Client: The target is bacterial 2-amino-4-hydroxy-6-hydroxymethyldihydropteridine pyrophosphokinase: MLVHLGLGSNLGNRQAFLNQACSKLSAATLQNFRSSEIYESEPLLKMKQPNYFNQVVCGWTELTPLELLKKCQQIETQLGRVRKEHWGSRKIDLDILSYGKDIVDTERIKIPHPEMEKRSFVLLPLLELSPDWVHPKSGKSIQILWENWLKTNNEELPLVLNP

The starting nanobody, numbered sequentially, is: QVQLVESGGGLVQAGGSLRLSCAASGFTDDINRMAWYRQAPGKEREWVAAIRIFIGITRYADSVKGRFTISRDNAKNTVYLQMNSLKPEDTAVYYCNVRGFRIGPPNQDYWGQGTQVTVSA

Predicted structure:
Amino acid sequence: MLVHLGLGSNLGNRQAFLNQACSKLSAATLQNFRSSEIYESEPLLKMKQPNYFNQVVCGWTELTPLELLKKCQQIETQLGRVRKEHWGSRKIDLDILSYGKDIVDTERIKIPHPEMEKRSFVLLPLLELSPDWVHPKSGKSIQILWENWLKTNNEELPLVLNP
Amino acid sequence: QVQLVESGGGLVQAGGSLRLSCAASGFTDDINRMAWYRQAPGKEREWVAAIRIFIGITRYADSVKGRFTISRDNAKNTVYLQMNSLKPEDTAVYYCNVRGFRIGPPNQDYWGQGTQVTVSA
Repeated sequence: MLVHLGLGSNLGNRQAFLNQACSKLSAATLQNFRSSEIYESEPLLKMKQPNYFNQVVCGWTELTPLELLKKCQQIETQLGRVRKEHWGSRKIDLDILSYGKDIVDTERIKIPHPEMEKRSFVLLPLLELSPDWVHPKSGKSIQILWENWLKTNNEELPLVLNP
Repeated sequence: QVQLVESGGGLVQAGGSLRLSCAASGFTDDINRMAWYRQAPGKEREWVAAIRIFIGITRYADSVKGRFTISRDNAKNTVYLQMNSLKPEDTAVYYCNVRGFRIGPPNQDYWGQGTQVTVSA
């Protein structure tokens, strides 16, 4: 099954944490691994925290959605967790964005990620990585989702880290 | 096999213009971004400009903003660098660089052989 993951880090050596997460994913979890560039953006809700580095990755997996979630959580633990303040800084976060064309809505897992259409730091690297991607619920292309985000938002865009 | 061929370099007087081209061929995988770098004698290679293929965003080094413009021809897998108001400090070998989506070493960067730009006072 082709899956997309969102990666984020705003604590410590942010690029190194993303690179290590990618190495773990490509080695044992995702086949035919591909990644977007790393983008820098302000934290959600403009909390007083360091800027995030964000990346989208994709690849093929035989894991079920729940097994994939558990693997993502294992990688987060292996790379360390930080104590939250109110909104807390993160060494690494891994979110499941999509799992093929599947729609999963349980207490533990929501796929596609319910907030992805509101997040430029997801939409922009996803458009870069998989320009033909179509949201399985709405039927909207990633290009349309990005255009809609631009039309309804006046936030600054994420900036590519290594232009 | 991926090949990058730069052209359009040469000798020009200060204040003049040149247009560099980079033709990319032999690609079997998607190209994420195309860029120009330059290296002056005795200096490290430096980034000049980049264009993201699918999102269309361009970026420029501060030293060339307002003078240089990067663009591409989608139909021909060709990237251009329009260089206006050239200065002697722009004298360098200019290299085309292409980046894909493959992670791990080596990075998915492929380099051209370079084209010489010389700006006389």

Consultant: All structures and binding effects here are model predictions, and experiments might show something different.

Client: What happens with binder arginine 52 to lysine and phenylalanine 101 to leucine?

Consultant: The mutant scores far below the starting sequence, with no reliable binding position. Arg52 in CDR2 makes a salt bridge with target Glu37 and hydrogen-bonds to the Asn162 backbone, while Phe101 in CDR3 lies against target Arg34, Glu128 and Leu129. Lysine offers fewer hydrogen-bonding options and leucine less surface, so either could be responsible.

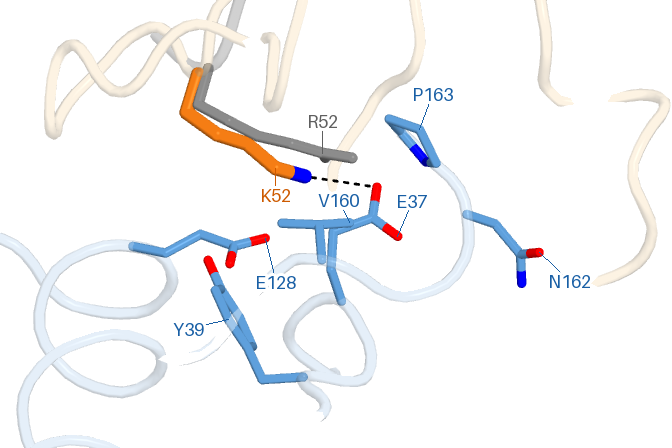
Arginine 52 to lysine near target Glu37 and Asn162, with the old side chain gray, the new one orange and target residues blue. The close-ups each come from a single predicted structure, whose polar contacts are dashed; the text goes by what most predictions agree on, which may be fewer bonds.

Client: And alanine 50 to leucine?

Consultant: It is predicted to destabilize the complex greatly. Ala50 in CDR2 only grazes target Pro163, and with leucine the nanobody cannot be placed confidently. There may be too little room in this arrangement.

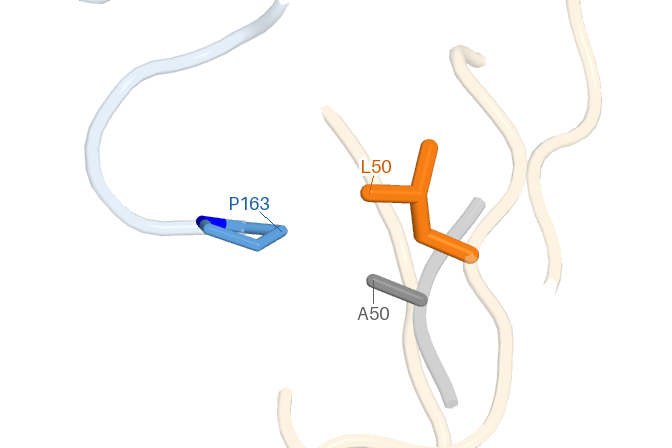
Alanine 50 to leucine beside target Pro163.

Client: How about asparagine 32 to histidine?

Consultant: This comes out ahead in the prediction and becomes the parent sequence. In CDR1, Asn32 hydrogen-bonds to target Glu128; histidine still touches that residue but also reaches target Glu37 and bonds there instead. Its polar ring seems suited to spanning the two acids. Binder Arg52 also gains a salt bridge with Glu128, and Gly104 a backbone hydrogen bond with target Phe33.

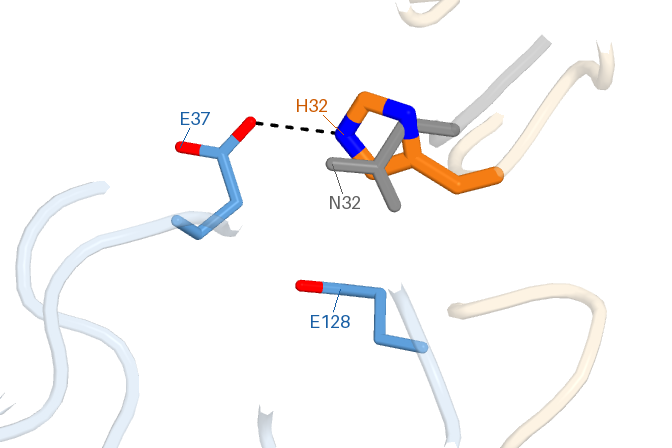
Asparagine 32 to histidine with target Glu37 and Glu128.

Client: Isoleucine 55 to tryptophan, with arginine 102 to aspartate?

Consultant: The pair scores far below the parent sequence and yields no dependable complex. Ile55 in CDR2 nestles against target Leu124, Leu127 and Glu128, while Arg102 in CDR3 brushes target Phe33 and Arg34. Tryptophan's bulk and the charge reversal are both plausible causes.

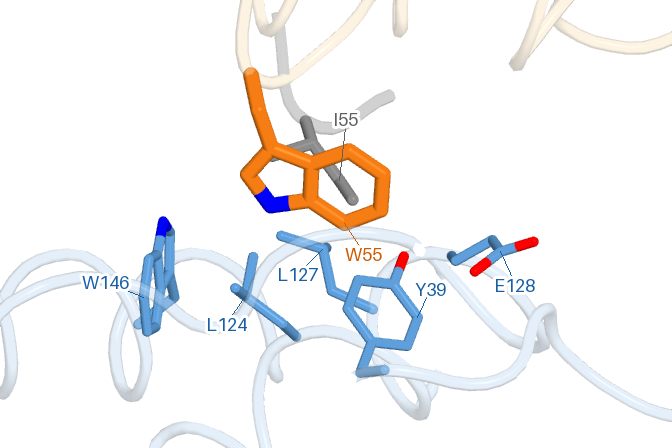
Isoleucine 55 to tryptophan among target Leu124, Leu127 and Trp146.

Client: What do arginine 33 to tyrosine and phenylalanine 54 to valine do?

Consultant: They are predicted to destabilize the complex. Tyr33 in CDR1 preserves the hydrogen bond to the target's Pro163 backbone, and Val54 in CDR2 still meets target Pro131. However, binder Arg52 loses its bond to target Asn162, so the cost may lie beyond the mutated positions.

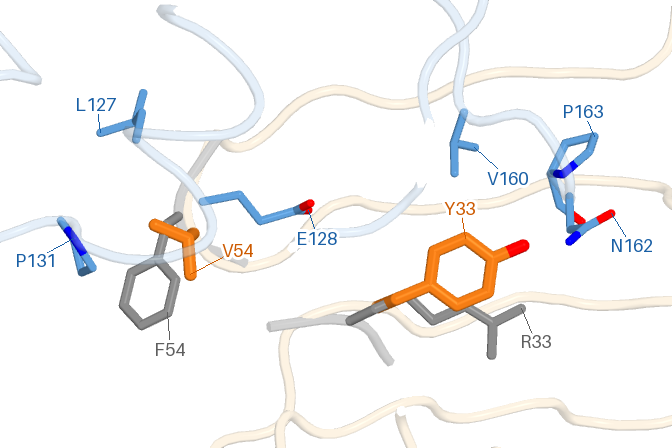
Arginine 33 to tyrosine and phenylalanine 54 to valine, with target Pro131 and Pro163.

Client: And histidine 32 to lysine?

Consultant: Lysine comes out behind in the prediction. It stays against target Glu128 but gives up histidine's packing and hydrogen bond with Glu37, and CDR3 loses some contacts too. Even between two acids, shape appears to matter more here than positive charge.

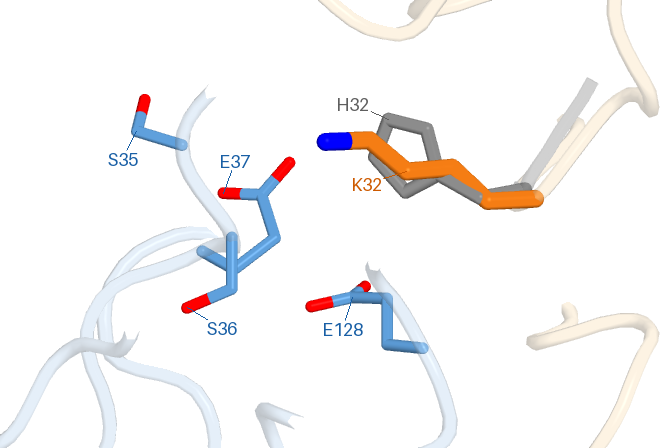
Histidine 32 to lysine near target Glu37 and Glu128.

Client: What about isoleucine 55 to valine with asparagine 107 to glutamine?

Consultant: This mutant scores above the parent sequence, and both mutations carry forward. Val55 keeps target Leu124 and trades Leu127 and Glu128 for Trp146, while binder Phe54 picks up Leu127. In CDR3, Gln107 drops asparagine's hydrogen bond to the target's Ser35 backbone. Hydrophobic repacking may outweigh this and other lost bonds, but neither mutation can be credited alone.

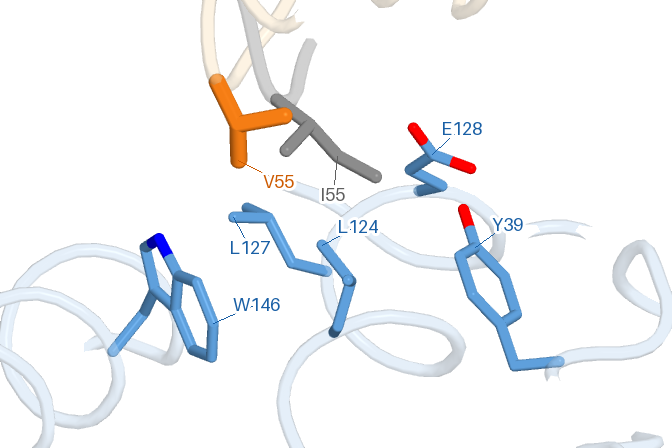
Isoleucine 55 to valine among target Leu124, Leu127 and Trp146.

Client: Isoleucine 103 to threonine?

Consultant: It scores about level, so the parent sequence stays. Ile103 in CDR3 rests on target Phe33 and Arg34, which the smaller, polar threonine hardly reaches. That packing seems dispensable, or is offset as binder Arg52 regains its bond to target Asn162.

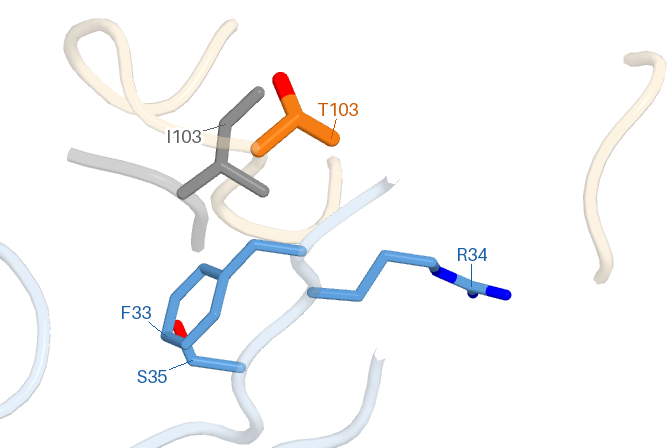
Isoleucine 103 to threonine beside target Phe33 and Arg34.

Client: How do arginine 33 to serine and arginine 99 to leucine fare?

Consultant: They come out far behind in the prediction, without a credible binding position. Arg33 hydrogen-bonds to the target's Pro163 backbone; Arg99 in CDR3 pairs with target Glu37 and bonds to the Asn162 backbone. Serine is probably too short to substitute, and leucine's side chain offers neither charge nor hydrogen bonds.

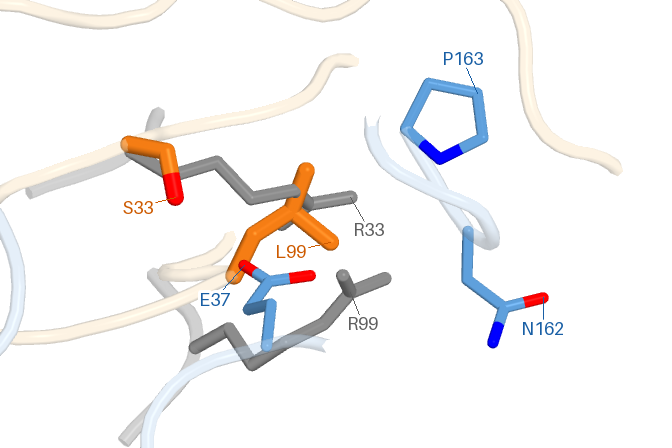
Arginine 33 to serine and arginine 99 to leucine, overlaid on the parent's pose near target Glu37, Asn162 and Pro163.

Client: And valine 55 to isoleucine with arginine 102 to glutamate?

Consultant: Together they are predicted to destabilize the complex greatly. Isoleucine keeps valine's contacts with target Leu124 and Trp146, while position 102 loses its backbone hydrogen bond to target Ser35. That hardly explains so large a drop, though added negative charge may be unwelcome near an acidic site.

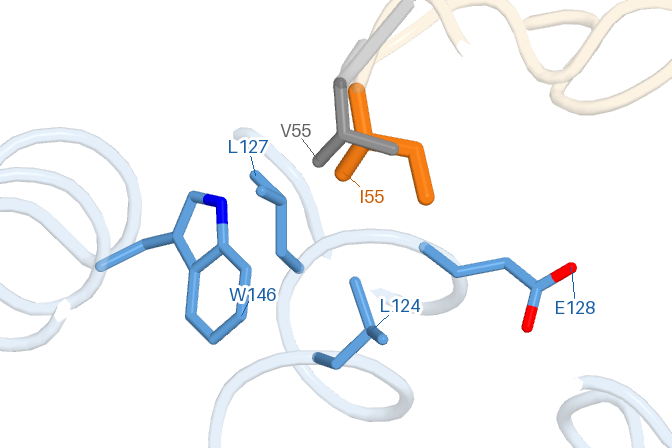
Valine 55 to isoleucine with target Leu124 and Trp146.

Client: What about isoleucine 103 to proline and proline 106 to glycine?

Consultant: These are predicted to stabilize the complex, giving the new parent sequence. Pro103 largely lets go of target Phe33 and Arg34, but Gly106 makes a backbone hydrogen bond to target Ser35, where proline had no lasting contact. Binder Asp30 also recovers a salt bridge with target Arg34. Proline restricts a backbone and glycine frees it, so the pair may let CDR3 settle more comfortably.

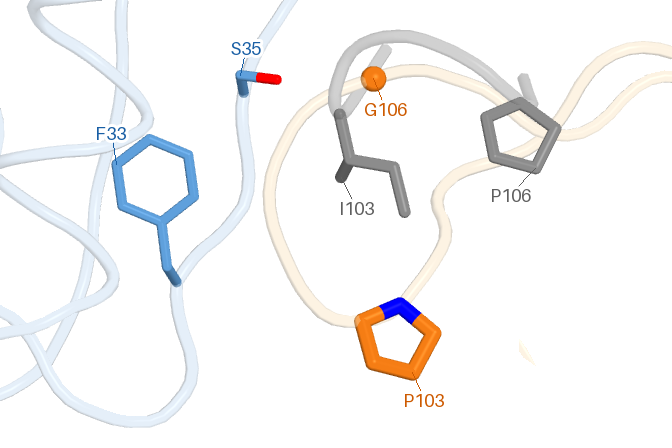
Isoleucine 103 to proline and proline 106 to glycine near target Phe33 and Ser35, with the old binder overlaid on the new pose.

Client: Aspartate 30 to threonine, with alanine 50 to leucine?

Consultant: The mutant scores below the parent sequence. Thr30 in CDR1 forfeits the salt bridge to target Arg34. Leu50 does fit against target Pro163 this time, but binder Arg52 loses its bond to target Asn162. The extra packing apparently fails to repay those polar losses.

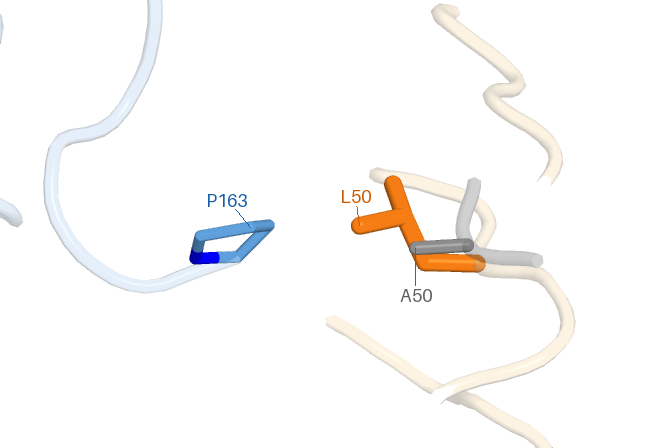
Alanine 50 to leucine next to target Pro163.

Client: What does arginine 99 to glycine do?

Consultant: It comes out far behind in the prediction, and the binding position becomes uncertain. Glycine removes the side chain that engages both Glu37 and the Asn162 backbone on the target. As a lone mutation, it points to Arg99 as an anchor, although extra loop flexibility could contribute.

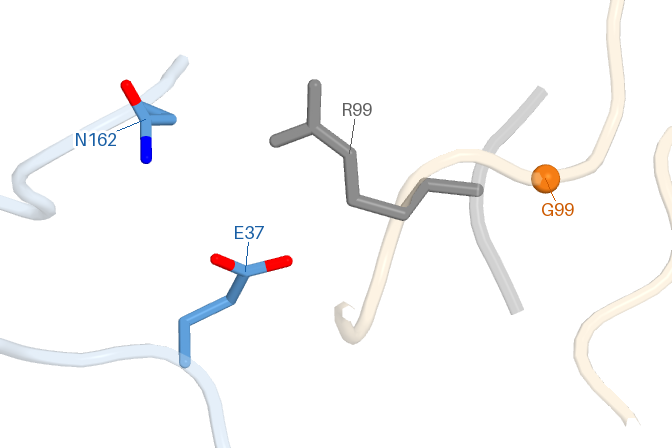
Arginine 99 to glycine with target Glu37 and Asn162.

Client: And valine 55 to isoleucine by itself?

Consultant: The prediction is essentially unchanged, and valine stays. Both side chains sit against target Leu124 and Leu127. This suggests that Glu102 drove the earlier drop when paired with isoleucine, though the parent sequence has since changed.

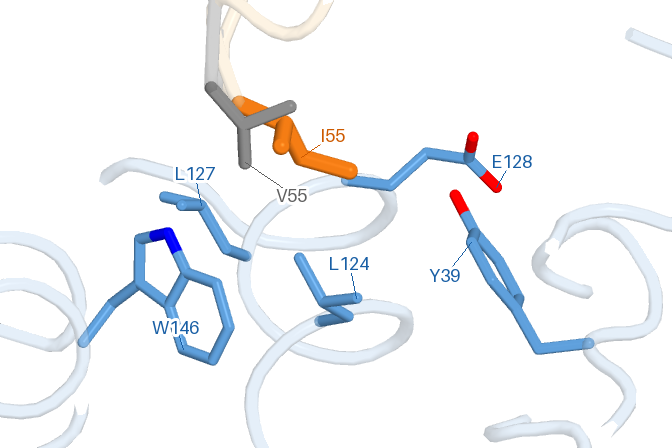
Valine 55 to isoleucine beside target Leu124 and Leu127.

Client: Arginine 59 to asparagine?

Consultant: It scores on a par with the parent sequence and is not kept. Arg59 in CDR2 only skims target Leu159, Val160 and Pro163, while asparagine settles against Pro163. This arginine's charge seems to add little.

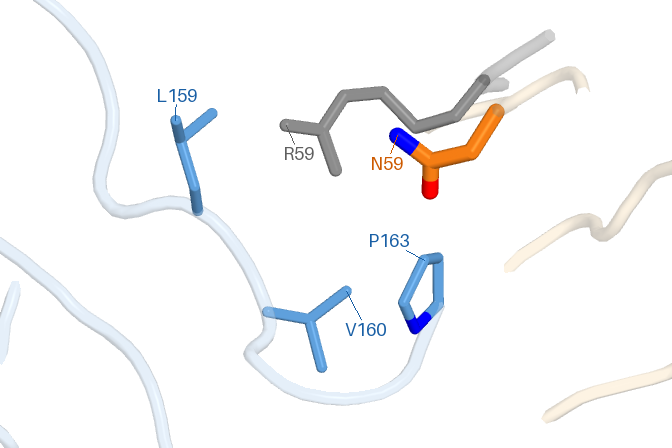
Arginine 59 to asparagine near target Leu159, Val160 and Pro163.

Client: How about arginine 33 to leucine and glycine 104 to tryptophan?

Consultant: That mutant scores far below the parent sequence, with no convincing docked arrangement. Leucine cannot replace Arg33's hydrogen bond to target Pro163. Gly104 in CDR3 bonds backbone to backbone with target Phe33, a close approach that tryptophan could obstruct.

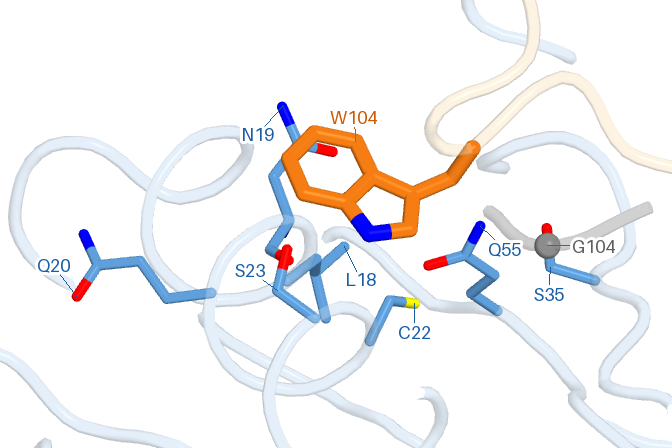
Glycine 104 to tryptophan, overlaid on the parent's pose near target Asn19, Cys22 and Ser23.

Client: Isoleucine 57 to proline, with phenylalanine 101 to valine?

Consultant: A large destabilization is predicted, again without a trustworthy pose. Ile57 in CDR2 touches target Leu124, and Phe101 spans target Arg34, Ser35, Glu128 and Leu129. Proline may distort the backbone, and valine is unlikely to fill the ring's space; their effects cannot be separated.

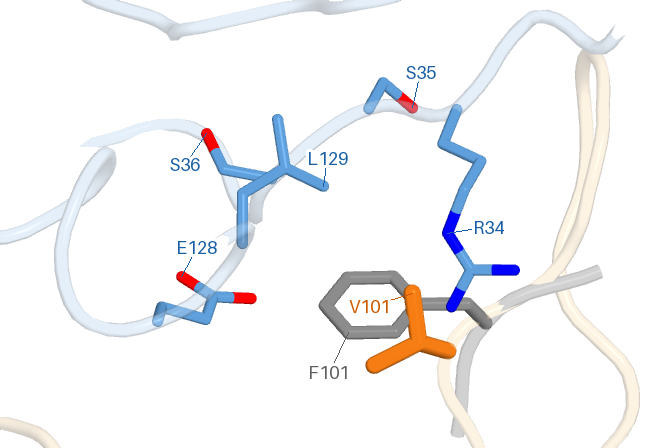
Phenylalanine 101 to valine among target Arg34, Ser35, Glu128 and Leu129.

Client: And arginine 52 to phenylalanine with arginine 102 to methionine?

Consultant: They come out behind in the prediction. Phe52 lies against target Glu37, Val160 and Pro163 but lacks arginine's salt bridge and hydrogen bond, while position 102 remains peripheral. Binder Asp30 and Gly104 lose their polar links too, and the new contacts apparently do not compensate.

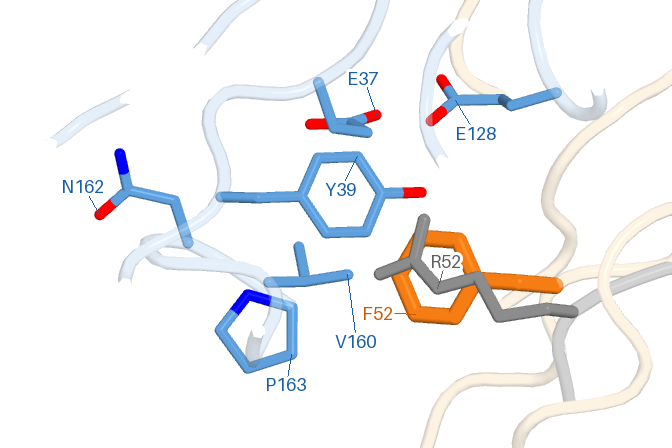
Arginine 52 to phenylalanine near target Glu37, Val160 and Pro163.

Client: Which design is best overall?

Consultant: The one carrying asparagine 32 to histidine, isoleucine 55 to valine, isoleucine 103 to proline, proline 106 to glycine and asparagine 107 to glutamine. It scores far above the start, with a confidently predicted interface.

Its sequence is: QVQLVESGGGLVQAGGSLRLSCAASGFTDDIHRMAWYRQAPGKEREWVAAIRIFVGITRYADSVKGRFTISRDNAKNTVYLQMNSLKPEDTAVYYCNVRGFRPGPGQQDYWGQGTQVTVSA

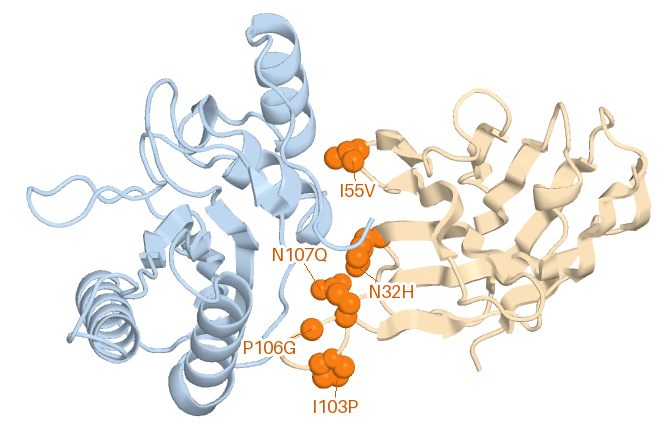
The final complex, with the target pale blue, the binder pale orange and side chains that differ from the start as orange spheres.

Client: So what does this target want from a binder?

Consultant: The predictions favor arginines at binder positions 52 and 99, each joining target Glu37 to the Asn162 backbone, with the clearest evidence for Arg99. They prefer histidine to asparagine or lysine at 32, between target Glu37 and Glu128. Binder Arg33 adds a hydrogen bond to target Pro163, and Asp30 a salt bridge with target Arg34.

Beside this polar center, they favor hydrophobic cover for target Leu124, Leu127 and Pro131, supplied by Phe54, Ile57 and either valine or isoleucine at 55. In CDR3, they favor the broad ring of Phe101, plus glycines at 104 and 106 whose backbones bond to target Phe33 and Ser35. Binder positions 59 and 103 look more tolerant.

The predictions argue against removing Arg99 or putting leucine at 50. More tentatively, because the evidence comes from paired mutations, they disfavor acidic residues at 102, tryptophan at 55 or 104, proline at 57 and smaller side chains at 101.